The target is a DUF6146 family protein from Flavobacteriaceae.

Target sequence: MKKWHWYLYMIFFGMMGCVAQTKTGADKSATKIENGKVTLSNPDLEYEVIIMDNGFERWFNTNRMPKGHYSIDYLENKNRRWVQQWNAKALQPNSGIDYTIDYNNQTHYGYEVNYMLYHYLLYYQRMNNLKLD

Starting binder: QGIHFIPKGGISEAEFPKLLKRIAIIAKKTPDKKQAAEDMEFLFKRMLEHAKNDPEMRKRIEKARKEFKEALAKRN

In silico complex, binder last:
């Protein structure tokens, strides 16, 4: 009987081109990493989240913190704050940011999405000499 | 290039132009044409998957896919 909508579902397929593998038997989120593309799926979310950046996969594999190093509360709070600044910059001409991120502050995206988003936003700041605080 | 949120339950009339704007940014700002084509194709494939039960939207996605491919080929 039934599936719980709060299960983290992680199905990992990317043996090739992926060095950061995440798998658990009951995860709601699934992370797939291949050729500079990180796809995040969660059955409880309305959206599939895709991170596309040539340098991110390599940077992430070298610079990521282990899963569990940051709490989900820390990651959510940091991401909400950083996305707020990202979206503010997207409204400014010539800021280097041309689009907004559809991160809904009332949605709990789970650990996997927040962990990957945190690292992408950190990567972006470092590669572009930019601060989102 | 970037972070993209692709609707899973179908692509509405409101979401479709927003997704095309994101793909246009890739076509315009990714210097390597081969990489741009690959990234755009990846996103169009995800859109087609999430519109698999909507033949009208799939037709519109395929039309856009062809137009972006042609536009990218003409880019210097």
């Amino acid at each position: 009987m039934k599936k719980w909508h709060w299960y983290l579902y992680m199905i990992f397929f990317g043996m090739m081109g992926c060095v950061a593998q995440t798998k658990t038997g009951a995860d709601k989120s699934a992370t797939k990493i291949e050729n500079g593309k990180v796809t995040l799926s969660n059955p409880d979310l309305e959206y599939e989240v895709i991170i596309m950046d040539n340098g991110f996969e390599r940077w992430f594999n070298t610079n990521r913190m282990p899963k569990g190093h940051y709490s989900i509360d820390y990651l959510e709070n940091k991401n909400r704050r950083w996305v707020q600044q990202w979206n503010a910059k997207a409204l400014q001409p010539n800021s280097g940011i041309d689009y907004t991120i559809d991160y809904n502050n009332q949605t709990h995206y789970g650990y996997e999405v927040n962990y990957m988003l945190y690292h992408y936003l950190l990567y972006y700041q470092r590669m572009n000499n930019l601060k989102l605080d | 290039q970037g972070i993209h949120f692709i609707p899973k339950g179908g692509i509405s009339e409101a979401e479709f132009p927003k997704l095309l704007k994101r793909i246009a940014i890739i076509a315009k700002k990714t210097p390597d044409k081969k990489q741009a084509a690959e990234d755009m194709e990846f996103l169009f494939k995800r859109m087609l998957e999430h519109a698999k039960n909507d033949p009208e939207m799939r037709k519109r996605i395929e039309k856009a896919r062809k137009e972006f491919k042609e536009a990218l080929a003409k880019r210097n």

All structures here are predicted, and each verdict on binding is computed from them rather than measured.

What happens with D to Y at position 39, in the binder's second helix? The variant ranks far worse than the starting design. D39 forms a salt bridge with target K37 and rests against M52. Tyrosine touches both and adds hydrogen bonds to target N54, but it has no negative charge, and binder H4, E15 and I25 lose contacts too. The new bonds apparently cannot repay these losses.

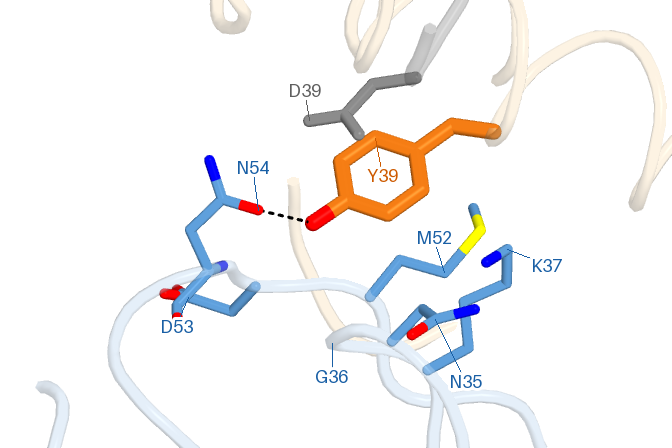
D to Y at position 39 near target K37, M52 and N54, with the old side chain gray, the new one orange and target residues blue. Only one of the repeated predictions is pictured each time, with dashes for its possible hydrogen bonds; the text goes by what most predictions agree on, which may be fewer bonds.

How does L to S at position 43, one turn along, fare? Predicted binding is sharply reduced, and the binder can no longer be placed reliably. L43 lies against target M52, and a small, polar serine probably leaves that greasy side chain poorly covered.

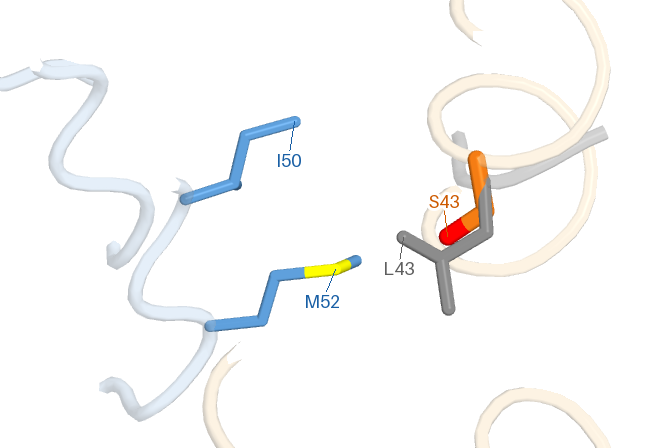
L to S at position 43, beside target I50 and M52.

And F to E at neighboring position 42? This substitution is expected to hurt. F42 lies against target K37 and I50. Glutamate touches K37 and M52 but loses I50, and the binder shifts, with its R46 gaining a hydrogen bond to target T39. Although an acid near a lysine looks attractive, no salt bridge appears, and the ring's nonpolar surface seems more useful.

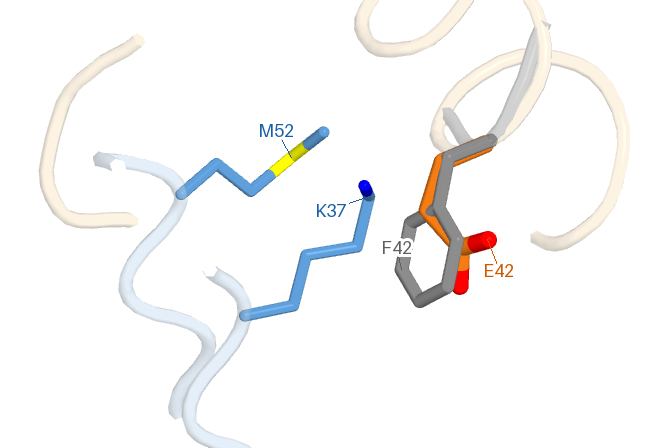
F to E at position 42 near target K37 and M52, with the old binder laid onto the new pose.

What does K to E at position 8, in the loop after the binder's strand, do? It ranks far worse. K8 hydrogen-bonds to the backbone of target N42 and L45 and lies along E46, Y47 and E48. Glutamate keeps only its hold on E46, where like charges now sit close together. The binder shifts and loses contacts with target Y47 and D102, plausibly because this acidic stretch repels the new side chain.

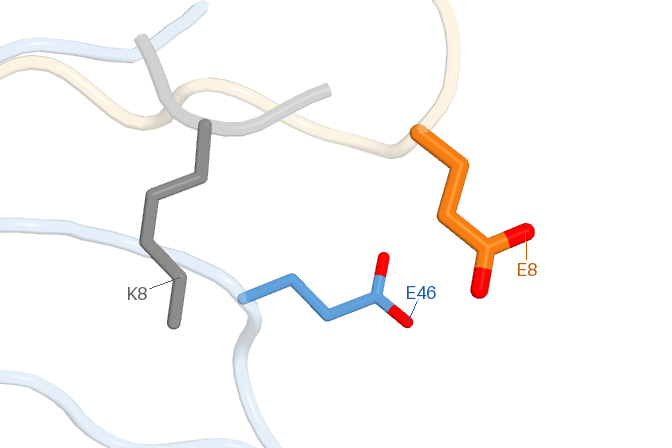
K to E at position 8 near target E46, with the old binder laid onto the new pose.

What about R to V at position 22, in the first helix? The change is predicted to impair binding severely, leaving the binder's placement uncertain. R22 leans on target Y99, and a short, branched valine probably cannot reach that ring. Valine also suits helices less well.

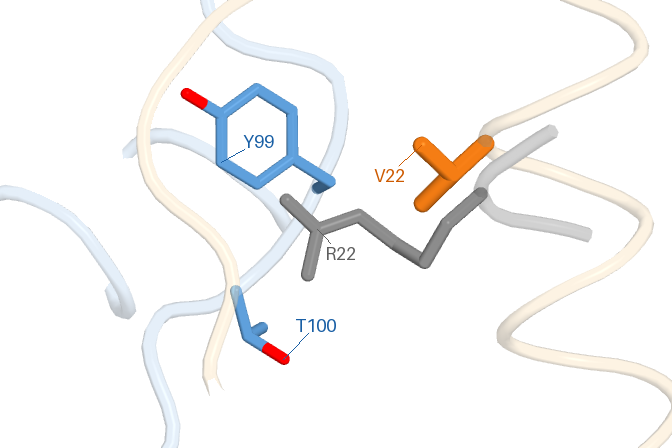
R to V at position 22, with target Y99 and T100.

How does the same helix take I to F at position 25? Predicted binding drops steeply, and no dependable complex emerges. I25 sits against target D98. A bulky ring might crowd that loop or the binder's own core, though the contacts cannot settle which.

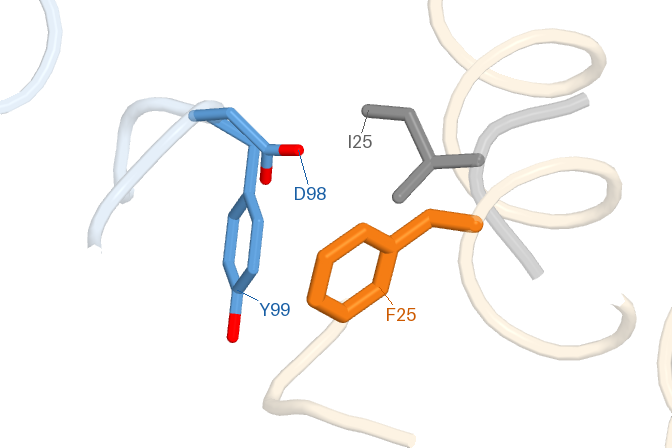
I to F at position 25, with target D98 and Y99.

What follows from H to L at position 4, in the binder's strand? Predicted binding is essentially unchanged. Leucine keeps the backbone hydrogen bond to target I50 but gives up histidine's contact with M52. Binder E15 loses its bond to target Y47, while binder I6 and L43 settle against I50, so gains and losses may cancel. H4 stays.

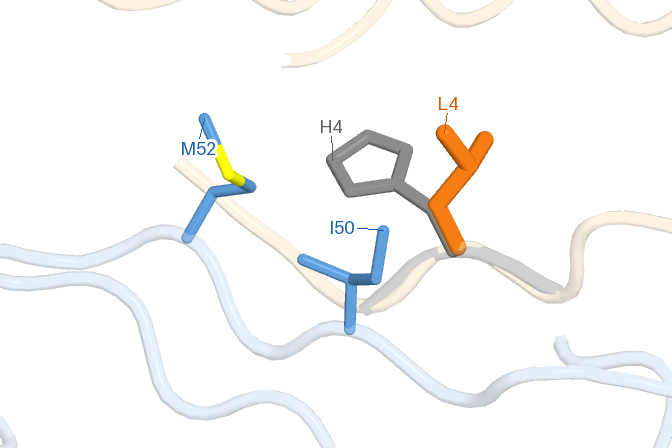
H to L at position 4, beside target I50 and M52.

Does H to Q at position 50, in the second helix, make a difference? The variant ranks worse. H50 hydrogen-bonds to target E48, which glutamine only grazes, and the bonds from binder E15 to target Y47 and from Q35 to N54 also vanish. Glutamine can donate hydrogen bonds, but its geometry seems less suitable here.

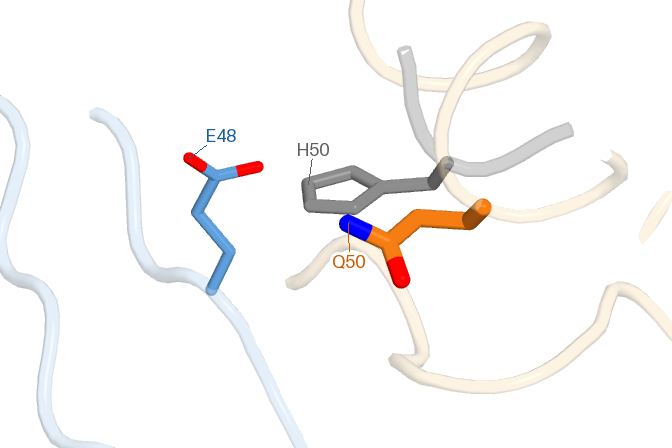
H to Q at position 50, next to target E48.

What comes of I to T at position 3, in the strand? It is expected to hurt badly, and the prediction finds no convincing arrangement. I3 nestles among target V49, I51, Y99, I101 and Y120, with its backbone bonded to Y99. Threonine is smaller and brings a hydroxyl, so it likely fills this hydrophobic pocket poorly.

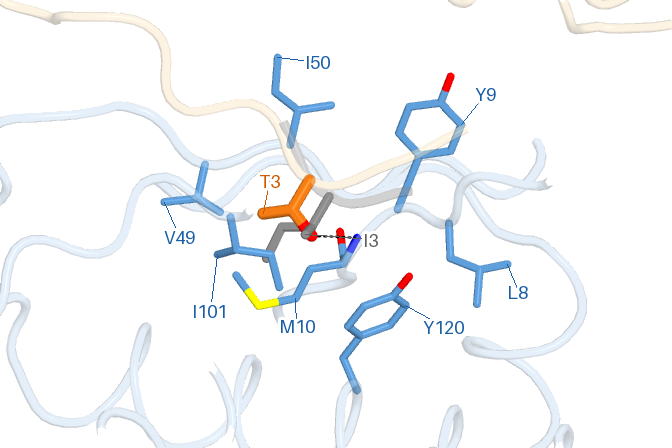
I to T at position 3, with target residues including V49, I101 and Y120.

Back at position 42, how does F to I compare? Predicted binding is reduced. Isoleucine still touches target K37 but misses I50. Binder I6 picks up I50, yet the D39 salt bridge and the hydrogen bonds from binder E15 and Q35 disappear. Both replacements for F42 lose I50, suggesting that the ring's reach matters beyond simple hydrophobicity.

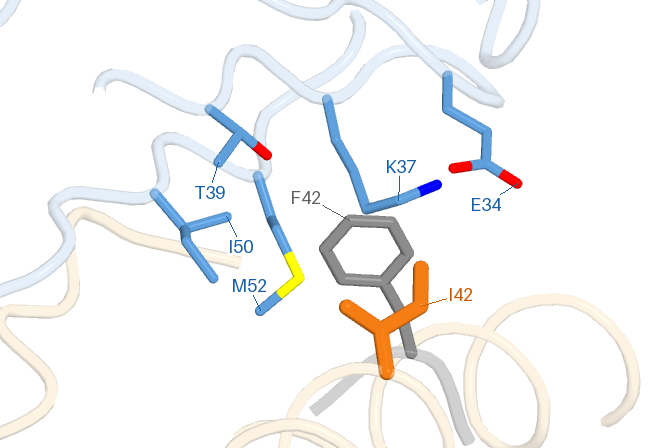
F to I at position 42, with target residues including K37, I50 and M52.

And K to L at position 8? It ranks worse. Leucine keeps the backbone bond to target E46 and still lies along E46 to E48, and binder I6 gains contact with target I50, but the bonds to N42 and L45 are gone. Lysine's charged tip thus appears valuable, with a neutral replacement costing less than an acidic one.

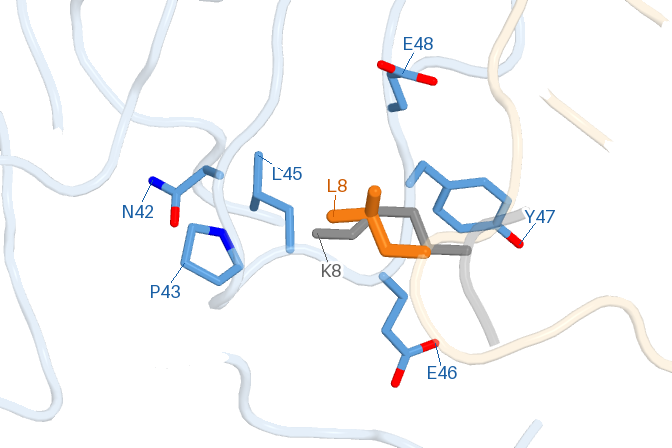
K to L at position 8, with target N42, P43 and L45 to E48.

What is the effect of F to H at position 5, in the strand? The ranking hardly moves. F5 touches target Y47, V49, I101, D102 and Y109. Histidine loses V49 and Y109 but hydrogen-bonds to the backbone of D102. Elsewhere, binder I3 and I25 lose some packing and D39 gains some. The new bond may offset the smaller ring, and the substitution is not kept.

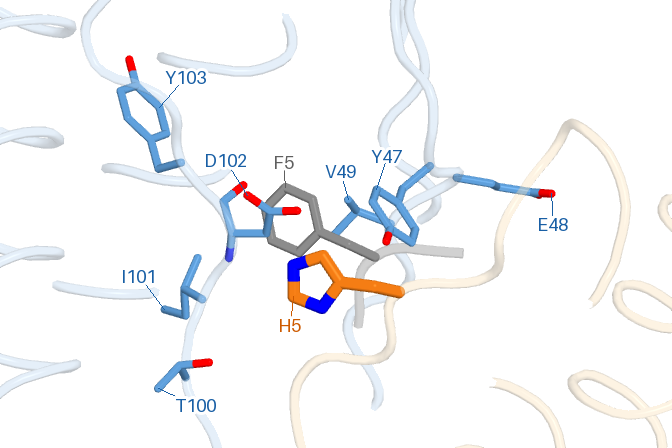
F to H at position 5, with target residues including Y47, I101 and D102.

What about F to W at position 5? It is predicted to improve binding. Tryptophan keeps target Y47, V49, I101 and D102, trades Y109 for Y103 and L117, and hydrogen-bonds to the D102 backbone. It seems to combine a donor like histidine's with a broad nonpolar face. W5 is carried forward in the best design so far.

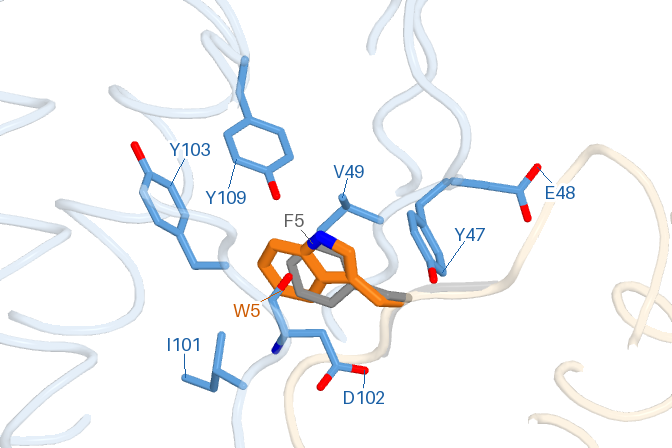
F to W at position 5, with target residues including Y47, V49, D102 and Y103.

With W5 in place, how does H to F at position 4 do? The variant ranks better, so F4 is kept too. Like histidine, phenylalanine bonds through its backbone to target I50 and touches M52. The unchanged contacts do not explain the gain, but a nonpolar ring may suit methionine better, and leucine's neutral result came without that contact.

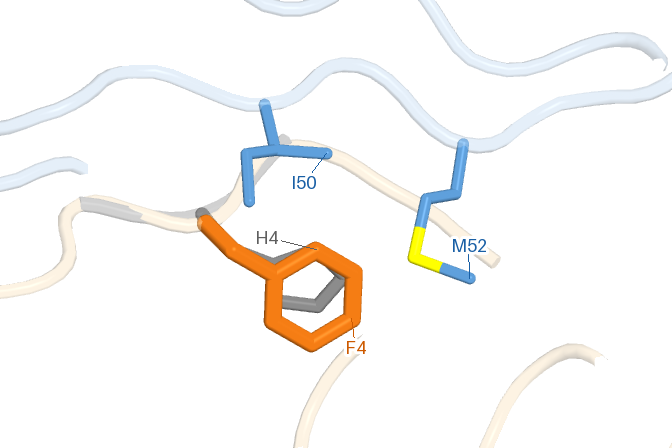
H to F at position 4, beside target I50 and M52.

What happens with Q to R at position 1, the start of the strand? Predicted binding falls far below that of the best design so far. Arginine keeps glutamine's contact with target D53 and adds a salt bridge, while binder K8 loses its bond to the backbone of target L45. These changes hardly account for so large a drop, but they show that a new salt bridge guarantees nothing.

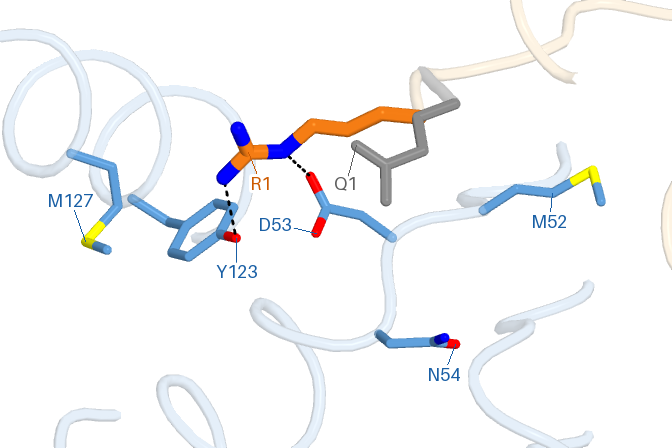
Q to R at position 1, with target residues including M52, D53 and N54.

How about E to N at position 38, in the second helix? Predicted binding stays about level. E38 only brushes target K37, whereas asparagine hydrogen-bonds to it. The bond may merely replace a loose attraction between charges, and E38 remains.

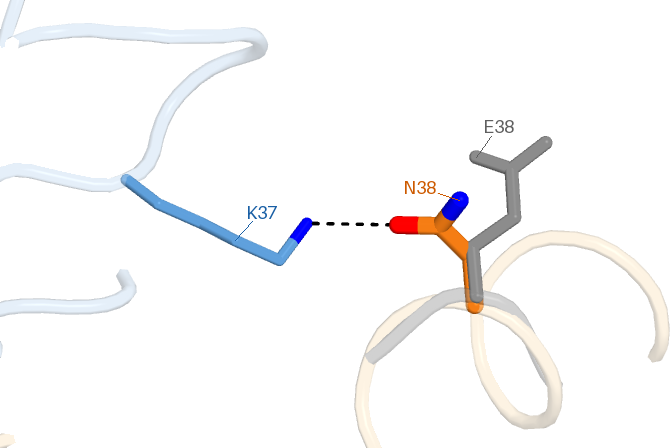
E to N at position 38, near target K37.

What does I to R at position 3 bring? It ranks far worse, with no trustworthy placement of the binder. In the best design so far, I3 sits against target I101 and Y120 and bonds through its backbone to Y99. Arginine would push a long, charged group into that pocket. Together with threonine, it suggests that the site needs a nonpolar occupant.

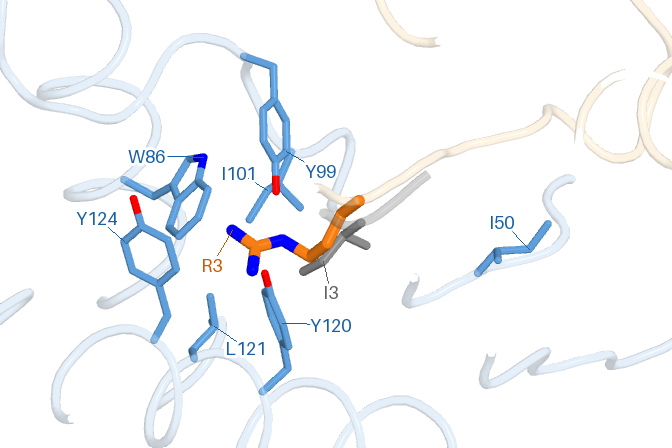
I to R at position 3 near target Y99, I101 and Y120, with the variant laid onto the earlier design's pose.

And A to S at position 51, in the loop after the second helix? It is expected to help, and is kept. Neither residue makes a lasting contact with the target, so the interface offers no explanation. Serine might influence how the helix ends.

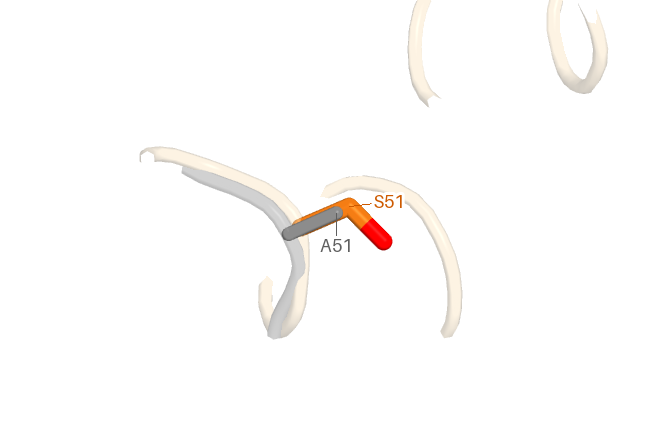
A to S at position 51, with no target residue close enough to be drawn.

The best design overall carries H to F at position 4, F to W at position 5 and A to S at position 51. It ranks far better than the start, and its interface is confidently predicted.

Final binder: QGIFWIPKGGISEAEFPKLLKRIAIIAKKTPDKKQAAEDMEFLFKRMLEHSKNDPEMRKRIEKARKEFKEALAKRN

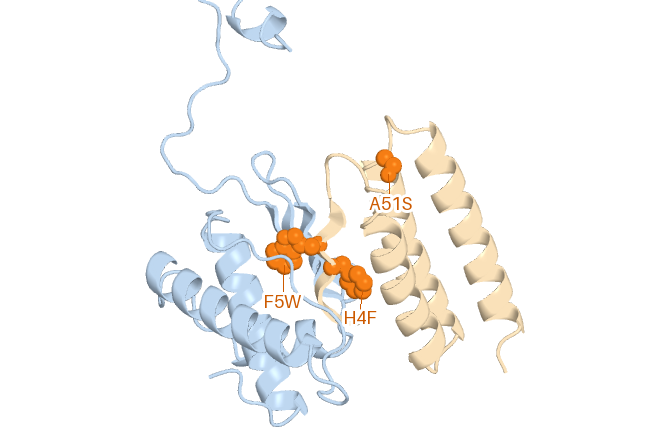
The final complex, with the target pale blue, the binder pale orange and side chains that differ from the start as orange spheres.

For this target, the predictions favor a binder strand paired with the backbone of target E46 to M52. On that strand, they favor isoleucine at position 3 against target I101 and Y120, phenylalanine at 4 beside M52, and tryptophan at 5 between Y47 and the I101 to Y103 loop. Lysine at 8 supplies hydrogen bonds to the backbone of target N42 and L45.

In the binder's helices, the favored arrangement has R22 against target Y99, F42 and L43 covering I50 and M52, D39 paired with K37, and R46 and H50 meeting E48. The predictions argue against polar side chains at binder positions 3 and 43, an acid at 8, and giving up the charge at 39 or the ring at 42. Valine at 22, phenylalanine at 25 and arginine at 1 are also disfavored, and an added hydrogen bond or salt bridge is not in itself a reason to expect tighter binding.